# Holding a Charged, Aromatic Surface: A Worked Binder Design

How does a small helical protein hold a surface that mixes greasy aromatic rings with acids and bases, often side by side? A greasy side chain suits the rings but leaves nearby charges unanswered, and a charged one helps only if it meets its opposite. The target is a TetR family transcriptional regulator from Pseudomonadota, and the binder is a 63-residue minibinder. Every structure and binding effect described here is computed; none has been measured.

Target sequence: MVKNRTRKEETRRNMLDAASRGFRENGFAGVGVDGIAKAANATSGAFYAHFGSKDGAFRAALDLGLDEVIDGVPRFQRDYGDGWTDAFIEYYLGRAHRDDLACGCAMTSLSPEMTRADAQTRALYDRKMQTIATLIAKGLPQFGTQQQRAKAWAFLGILIGGLTMARALSDDSAIDDVSVAIKAAAAGLLKA

Starting binder sequence: SVSEERLRELMKKALREYEKEAKKALDNDDDDEESRALRERLEGRSSFTARYFRYFREYLKEQ

In silico complex, binder last:
């Protein structure tokens, strides 16, 4: 009897989780198929059976990571109401997220890889990021519809840029300066 | 824009509601694979939900 899909799904999930951490920590170029498979207690053959290629695994990791944001934005809006952008800023630029490179948000970790990604992966990124921007825009009733979308993109850019810089700096004073400045800029952007 | 005090209260409320929802799901289907997997994800580091509330627990400690 063929093993049920639950065991096969667990193997795929384990490899996807390992790939996701690897791509975040080391970038696309810094991760090998054999390393991903080994980290998931699987073979390279199983990897190719599930993902087709390293690019396929990267697309799956990107899809999963951006879907987390797509699910998360409405959760912040529901949980925090008119305070949701303040909560999201603290979530995104807080110390815990800054220190969590392996499991942090795909937007910051994976966006820089897109200039070197294949067309299918870039198309996926385009669709998912536009969905995220739309969800953010819907939570900005203080602005008109066209302004909402522009504000959503600027908000994303400020957060991604701020987290990127805060992780890249090694001087604690500079990190604090950037964190304070970028949080203030993000909050100020969204004032009517 | 809300005060830091108000934001912390909203975060505490969200955490309590999340924990109640997780407990309710586990109590309704204790032997169910989905309920056990959910509990493991809530305690693990890889799920968005576990990560989200782990970050906020750390934020609340920084008082």
């Amino acid at each position: 009897m063929v093993k049920n899909r639950t065991r096969k799904e667990e193997t795929r999930r384990n490899m996807l989780d390992a790939a996701s951490r690897g791509f975040r920590e080391n970038g696309f170029a810094g991760v090998g198929v054999d390393g991903i498979a080994k980290a998931a207690n699987a073979t390279s053959g199983a990897f190719y059976a599930h993902f087709g290629s390293k690019d396929g695994a990267f697309r799956a990791a990107l899809d999963l990571g951006l879907d987390e944001v797509i699910d998360g934005v409405p959760r912040f809006q529901r949980d925090y109401g008119d305070g949701w952008t303040d909560a999201f800023i603290e979530y995104y630029l807080g110390r815990a997220h800054r220190d969590d490179l392996a499991c942090g948000c795909a937007m910051t970790s994976l966006s820089p890889e897109m200039t070197r990604a294949d067309a299918q992966t870039r198309a996926l990124y385009d669709r998912k990021m536009q969905t995220i921007a739309t969800l953010i825009a819907k939570g900005l009733p203080q602005f008109g519809t066209q302004q909402q979308r522009a504000k959503a993109w600027a908000f994303l850019g400020i957060l991604i840029g701020g987290l990127t810089m805060a992780r890249a700096l090694s001087d604690d004073s500079a990190i604090d300066d950037v964190s304070v400045a970028i949080k203030a800029a993000a909050a100020g952007l969204l004032k009517a | 824009s809300v005060s830091e005090e108000r934001l912390r209260e909203l975060m505490k409320k969200a955490l309590r509601e999340y924990e109640k929802e997780a407990k309710k799901a586990l109590d309704n289907d204790d032997d169910d694979e989905e309920s056990r997997a959910l509990r493991e994800r809530l305690e693990g580091r890889s799920s968005f939900t576990a990560r989200y509330f782990r970050y906020f627990r750390e934020y609340l400690k920084e008082q």

In the starting model, the binder's third helix does most of the work. Its Phe48, Tyr52, Tyr55 and Phe56 lie against target residues such as Phe76, Tyr80 and Tyr91, while its Arg51 and Arg54 pair with target Glu68 and Asp100. The first helix adds Leu7, Leu10 and Met11 near target Tyr80 and Asp86. This design is the current lead until a variant is predicted to beat it.

## 1. Y55F/F56D/E58Y

Problem: Three neighbours on the third helix change. Binder Tyr55 packs against target Tyr91, Ala96 and His97 and hydrogen-bonds to Asp100. Phe56 lies on Phe76, Tyr80 and Tyr91, and Glu58 rests on Ala96. Judge the Y55F/F56D/E58Y variant: does predicted binding to the target drop?

Solution: Yes, it is predicted to drop sharply, and the lead stays as it was. The model finds no trustworthy placement for the variant, so there are no new contacts to read. One likely cost is the acid at 56, which puts a charge where a greasy ring met other rings. The three substitutions cannot be separated.

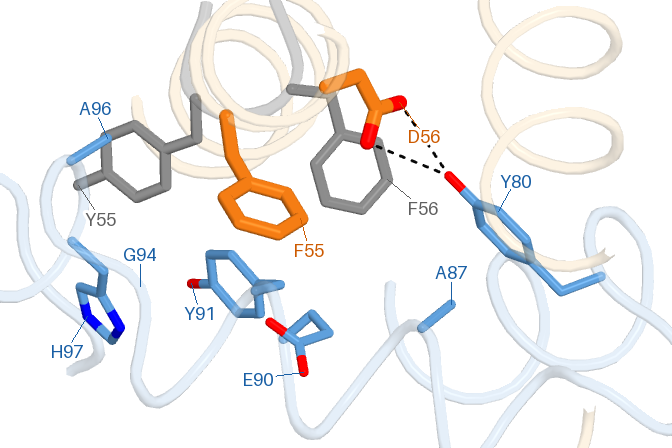
Close-up of Y55F and F56D near target Tyr80, Glu90, Tyr91 and His97, with the old side chains in gray, the new ones in orange and the target in blue. Each close-up shows one of several predicted models, with close polar atoms joined by dashes; a bond that most other predictions lack is treated as absent in the text.

## 2. L7Q/F56M

Problem: Binder Leu7, on the first helix, packs against target Asp86 and Ala87. Phe56 again covers Phe76, Tyr80 and Tyr91. Does L7Q/F56M leave the binder's predicted affinity intact?

Solution: No, the predicted affinity drops sharply, and the lead is unchanged. Again the variant has no reliable pose. Perhaps polar Gln7 is a poorer partner for Ala87 than greasy leucine, but F56M changes at the same time and could carry some or all of the loss.

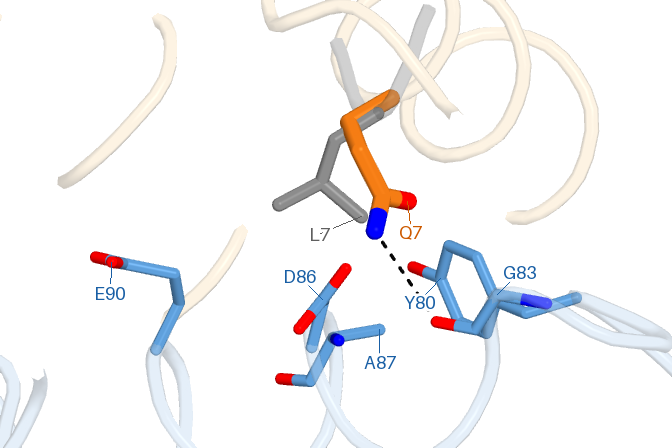
Close-up of L7Q near target Tyr80, Asp86 and Ala87.

## 3. S46N/F56G

Problem: Binder Ser46, in the loop before the third helix, only brushes target Asp17 and Glu68. Phe56 has its three aromatic neighbours, and glycine would remove that side chain entirely. Say we engineer S46N/F56G into the binder. Gain, loss, or no real change in predicted binding?

Solution: A predicted gain. Both substitutions carry forward into the new current lead. Asn46 makes only light contacts, now also near Ser20 and Cys103, and Gly56 touches nothing steadily. Elsewhere, binder Tyr18 and Phe48 now pack on target Arg75, and Glu21 forms a salt bridge with it. That pairing of opposite charges may help offset the lost ring, though which substitution brings the gain is unresolved.

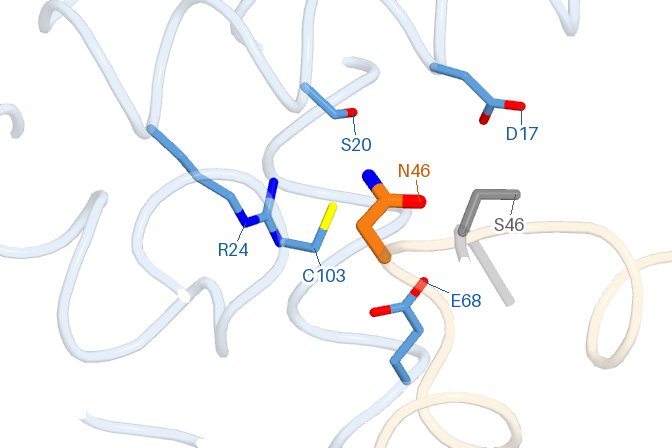
Close-up of S46N near target Asp17, Ser20, Glu68 and Cys103.

## 4. D29S/E58D/Y59G

Problem: Binder Asp29 sits in a loop with no steady target contact. Glu58 forms a salt bridge with target Arg95 and packs on Ala96, and Tyr59 packs on Glu90. Judge the D29S/E58D/Y59G variant: does predicted binding drop?

Solution: Yes, by a large margin in the prediction, so the lead stands. No dependable pose emerges, and contacts cannot explain the fall. A plausible contributor is Gly59, which has no side chain to lay against Glu90, but the shorter acid at 58 may matter too.

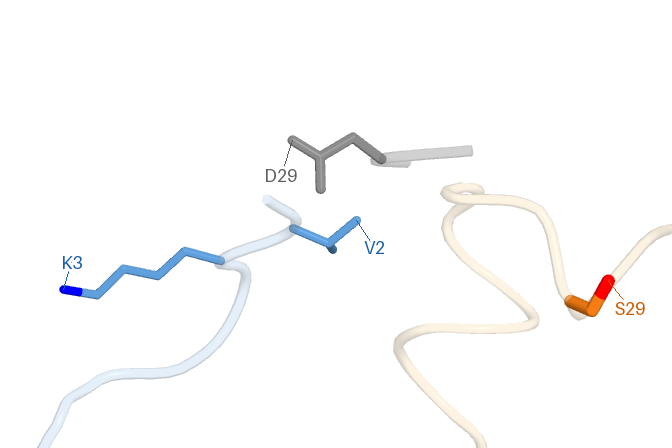
Close-up of D29S, with the variant laid onto the earlier design's pose, near target Val2 and Lys3.

## 5. G44R/G56F

Problem: Neither binder glycine makes a steady contact: Gly44 is in the loop before the third helix, and Gly56 is on the helix itself. G56F restores the starting residue there. Does G44R/G56F leave the predicted affinity intact?

Solution: No, it drops in the prediction, though less severely than in the previous step. The lead keeps both glycines. Phe56 does regain packing on target Phe76, Ala87 and Tyr91, while Arg44 only grazes Leu64 and Glu68. Tyr52 loses its packing on Arg75, and Arg51 its packing on Tyr91. These losses may outweigh the restored ring, but the contacts do not say which substitution is responsible.

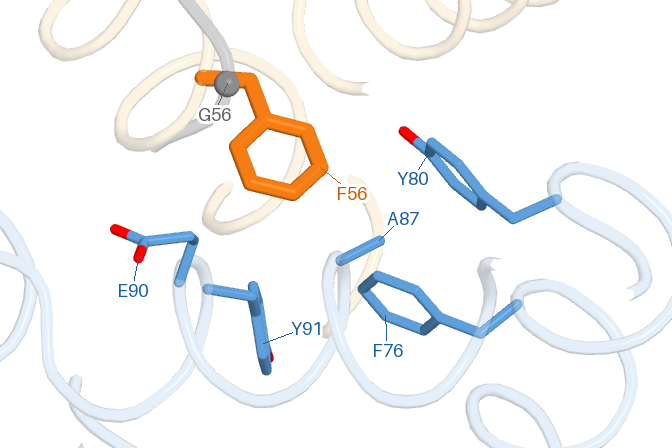
Close-up of G56F near target Phe76, Tyr80, Ala87 and Tyr91.

## 6. S1M/Y55G

Problem: Binder Ser1, at the start of the chain, lightly touches target Asp86 and Lys191. Tyr55 packs on Tyr91, Ala96, His97 and Asp100 and hydrogen-bonds to Asp100. Say we engineer S1M/Y55G. Gain, loss, or no real change in predicted binding?

Solution: A large predicted loss; the lead is retained. Met1 gains packing on Ala187 and Lys191, but Gly55 touches nothing steadily, and the whole pose shifts. The likely reason is that glycine gives up both the aromatic packing and the hydrogen bond of Tyr55, more than Met1 returns.

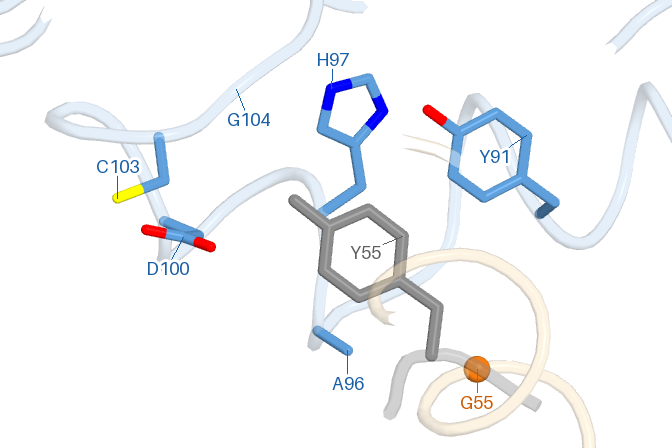
Close-up of Y55G near target Tyr91, Ala96, His97 and Asp100.

## 7. E21K/D29S/Y52D

Problem: Binder Glu21, on the first helix, forms salt bridges with target Arg75 and Arg78. Asp29 has no steady contact. Tyr52 packs on Arg75, Phe76 and Tyr80 and hydrogen-bonds to Asp79. Judge the E21K/D29S/Y52D variant: does predicted binding drop?

Solution: Yes, it is expected to drop sharply, and the lead does not change. Lys21 and Ser29 make no steady contact, and Asp52 keeps only the packing on Phe76. A reasonable inference is that Lys21 brings positive charge toward two arginines that Glu21 had answered. Y52D also removes contacts, so the blame stays shared.

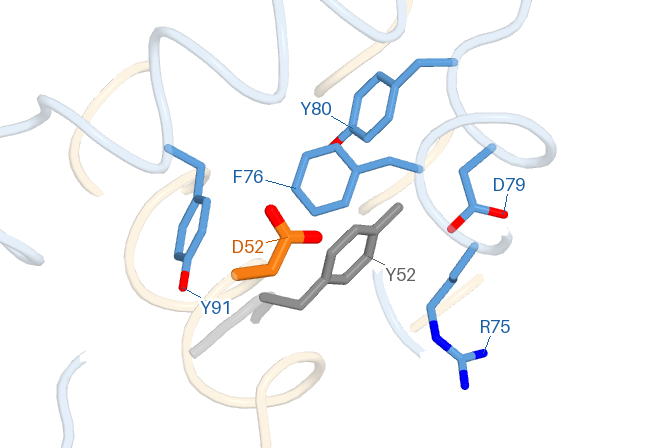
Close-up of Y52D near target Arg75, Phe76, Asp79 and Tyr80.

## 8. L10I/M11V/S47Y

Problem: Binder Leu10 and Met11 both pack on target Tyr80 from the first helix, and loop residue Ser47 just reaches Glu68. Does L10I/M11V/S47Y leave the predicted affinity intact?

Solution: No, predicted affinity falls steeply, and the lead stays put. Yet Ile10 and Val11 still pack on Tyr80, and Tyr47 packs on Ser20, Arg24 and Cys103 while hydrogen-bonding to the backbone of Asp17. Against this, binder Arg45 moves close to target Arg13, and binder Glu62 loses its salt bridge with Arg95. Those charge changes may contribute, but the contacts do not account for so large a fall.

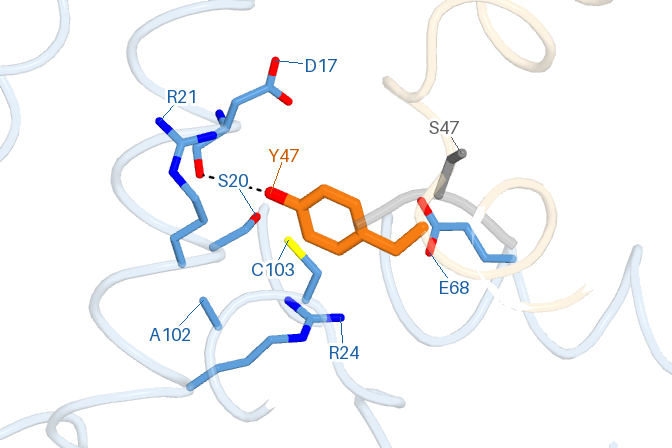
Close-up of S47Y near target Asp17, Ser20, Arg24, Glu68 and Cys103.

## 9. D29A/Y52R

Problem: Binder Asp29 is again without a steady contact. Tyr52 packs on target Arg75, Phe76 and Tyr80 and hydrogen-bonds to Asp79, an acid that arginine might pair with. Say we engineer D29A/Y52R. Gain, loss, or no real change?

Solution: A large loss, according to the prediction, so the lead is kept. Arg52 does form the salt bridge with Asp79 and still packs on Phe76, but binder Glu21 loses its salt bridge with Arg75. Perhaps the added positive charge sits poorly in a region that already holds Arg75. The part played by D29A is not isolated.

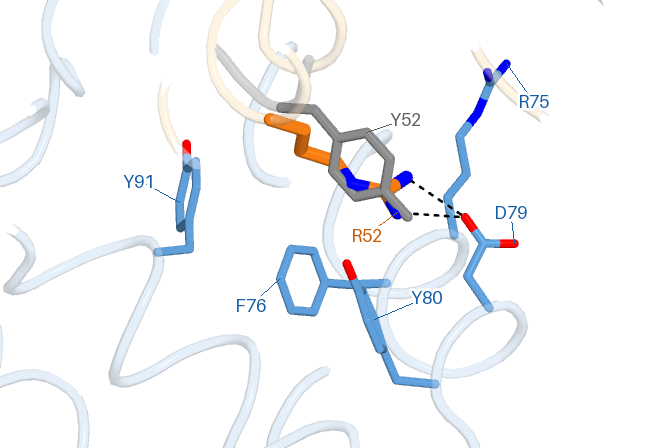
Close-up of Y52R near target Arg75, Phe76, Asp79 and Tyr80.

## 10. F48N/Y55D

Problem: Binder Phe48 packs on target Glu68, Gly72, Arg75, Phe76 and Tyr91, and Tyr55 has its packing and hydrogen bond around Asp100. Judge the F48N/Y55D variant: does predicted binding drop?

Solution: Yes, the model predicts a steep drop, and the lead remains. With no credible pose, new contacts cannot be described. Asp55 would put an acid in a place where Tyr55 met the acid Asp100, a likely source of repulsion. Polar Asn48 may add to the cost.

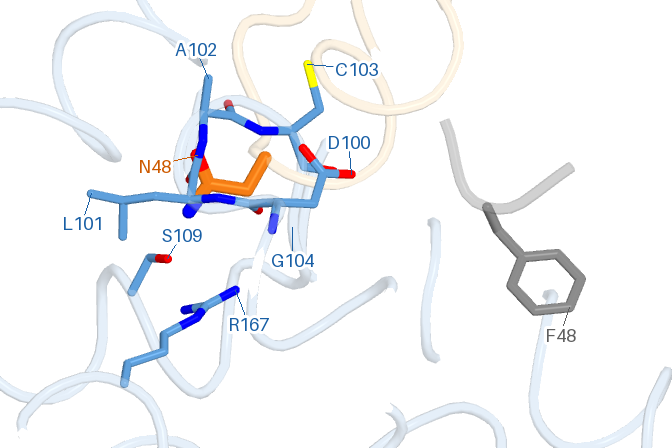
Close-up of F48N, with the variant laid onto the earlier design's pose, near target Asp100, Cys103 and Gly104.

## 11. R45P/F48M/G56F

Problem: Binder Arg45, in the loop, lightly touches target Cys103. Phe48 packs on Glu68, Gly72, Arg75, Phe76 and Tyr91, and Gly56 has no steady contact. Does R45P/F48M/G56F leave the predicted affinity intact?

Solution: No, predicted affinity actually increases. All three substitutions carry forward, joining S46N in the new current lead, with Phe56 back in place. The pose shifts. Met48 packs on Val69, Gly72, Val73, Phe76, Phe88 and Tyr91, and Phe56 covers Phe76, Tyr80, Ala87, Glu90 and Tyr91. Asn46 now hydrogen-bonds to Asp17, and binder Arg6 pairs with Asp82. The broader greasy contact is a likely reason, though the three substitutions arrive together.

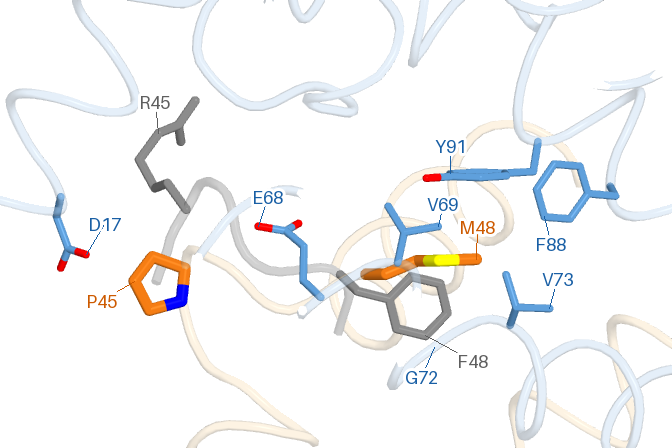
Close-up of F48M and R45P near target Asp17, Val69, Val73, Phe88 and Tyr91.

## 12. E17K/G44R

Problem: Binder Glu17, on the first helix, and Gly44, in the loop, both lack steady target contacts. Say we engineer E17K/G44R, adding two positive charges. Gain, loss, or no real change in predicted binding?

Solution: A predicted loss, so the lead stays. The new charges do find partners: Lys17 pairs with target Asp79, and Arg44 with Asp17 and Glu68. But Asn46 loses its hydrogen bond to Asp17, Arg6 loses its salt bridge with Asp82, and binder Arg41 comes close to target Arg75. The new pairs may simply not repay what is disturbed.

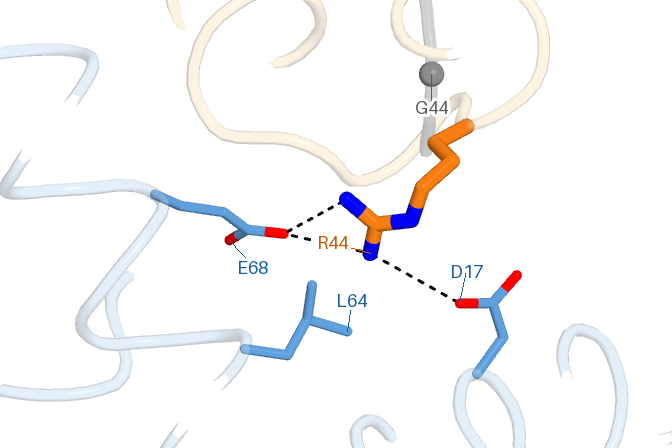
Close-up of G44R near target Asp17, Leu64 and Glu68.

## 13. G44R/N46G

Problem: Binder Gly44 still has no steady contact, whereas Asn46 hydrogen-bonds to target Asp17 and packs on Leu64. Judge the G44R/N46G variant: does predicted binding drop?

Solution: Yes, it is predicted to drop sharply, and the lead is unchanged. Gly46 only skims Glu68 and Cys103, and Arg44 now packs against Arg13. Two positive charges side by side are a probable cost, alongside the loss of the asparagine's contacts.

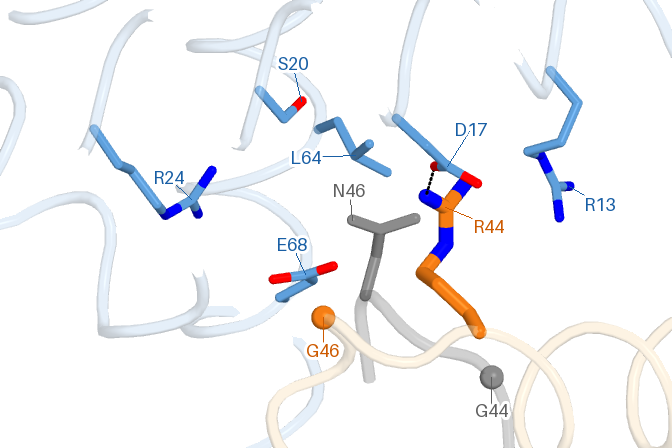
Close-up of N46G and G44R near target Arg13, Asp17, Leu64 and Glu68.

## 14. D32S/Y52E

Problem: Binder Asp32 has no steady contact. Tyr52 packs on target Phe76, Tyr80 and Tyr91 and hydrogen-bonds to Asp79. Does D32S/Y52E leave the predicted affinity intact?

Solution: Yes, it is predicted to stay about the same, and without a gain the lead keeps its residues. Glu52 forms a salt bridge with Arg75, hydrogen-bonds to Tyr80 and still packs on Phe76 and Tyr91. The new charge pair plausibly makes up for the missing ring, even though Glu21 gives up its own bridge to Arg75.

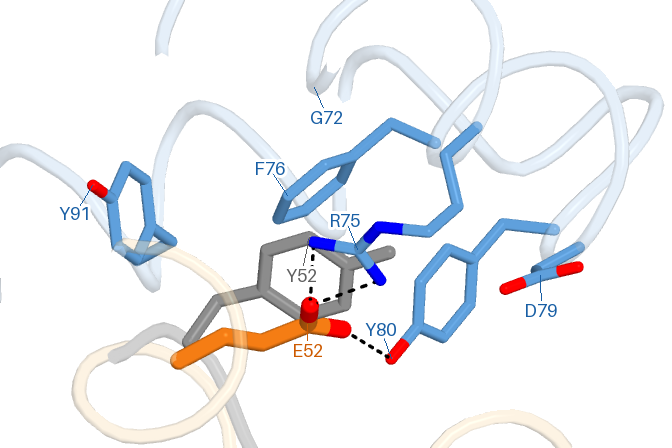
Close-up of Y52E near target Arg75, Phe76, Asp79, Tyr80 and Tyr91.

## 15. M11R/E21Q/F53D

Problem: Binder Met11 packs on target Glu90, Glu21 forms a salt bridge with Arg75, and Phe53 lies lightly near Arg75, Asp79 and Tyr80. Say we engineer M11R/E21Q/F53D. Gain, loss, or no real change?

Solution: A large predicted loss, and the lead stands. The model offers no pose worth reading. Neutral Gln21 can no longer pair its charge with Arg75, which may be part of the cost, but three substitutions at once leave the cause open.

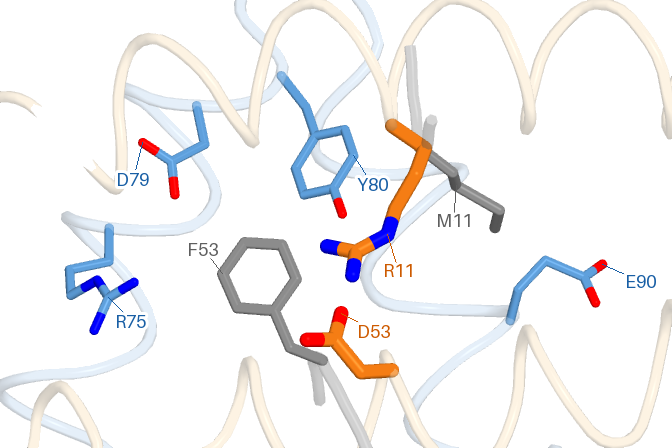
Close-up of M11R and F53D near target Arg75, Asp79, Tyr80 and Glu90.

## The final design

The best design overall is the lead from step 11. It differs from the start by R45P, S46N and F48M, and its predicted binding is far better than the starting design's.

Final binder sequence: SVSEERLRELMKKALREYEKEAKKALDNDDDDEESRALRERLEGPNSMTARYFRYFREYLKEQ

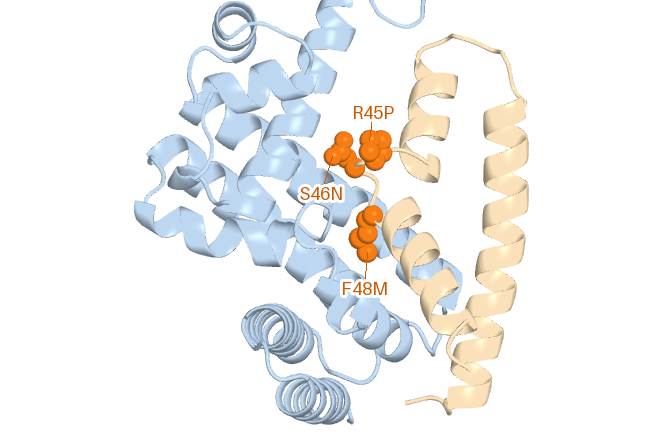
The whole final complex, with the target in pale blue, the binder in pale orange and the side chains that differ from the start as orange spheres.

## What this target wants from a binder

The predictions favor a third helix that covers the target's greasy, aromatic patch and meets the charges at its edges. Position 48 favors a greasy side chain: methionine sits in the best design, while the variant with asparagine fares badly. Position 55 favors tyrosine, which combines ring packing with a hydrogen bond to Asp100; variants with phenylalanine, glycine or aspartate there all fall sharply, though always with other substitutions. Position 56 is less settled. Phenylalanine packs well in the final design, yet glycine served in an earlier lead.

Position 52 works with tyrosine or, at about equal predicted strength, glutamate. The variants with aspartate or arginine there do poorly. Arg51 and Arg54 pair with Glu68 and Asp100 in the final model, but neither was ever varied, so their importance is inferred from contacts alone.

Around the helix, the predictions favor Asn46 near Asp17, Glu21 facing Arg75 and a greasy Leu7 beside Ala87. They advise against arginine at position 44, which accompanies a loss each time it appears, though never alone. The broader caution concerns charge: a new salt bridge is not enough if it disturbs existing contacts or brings like charges together.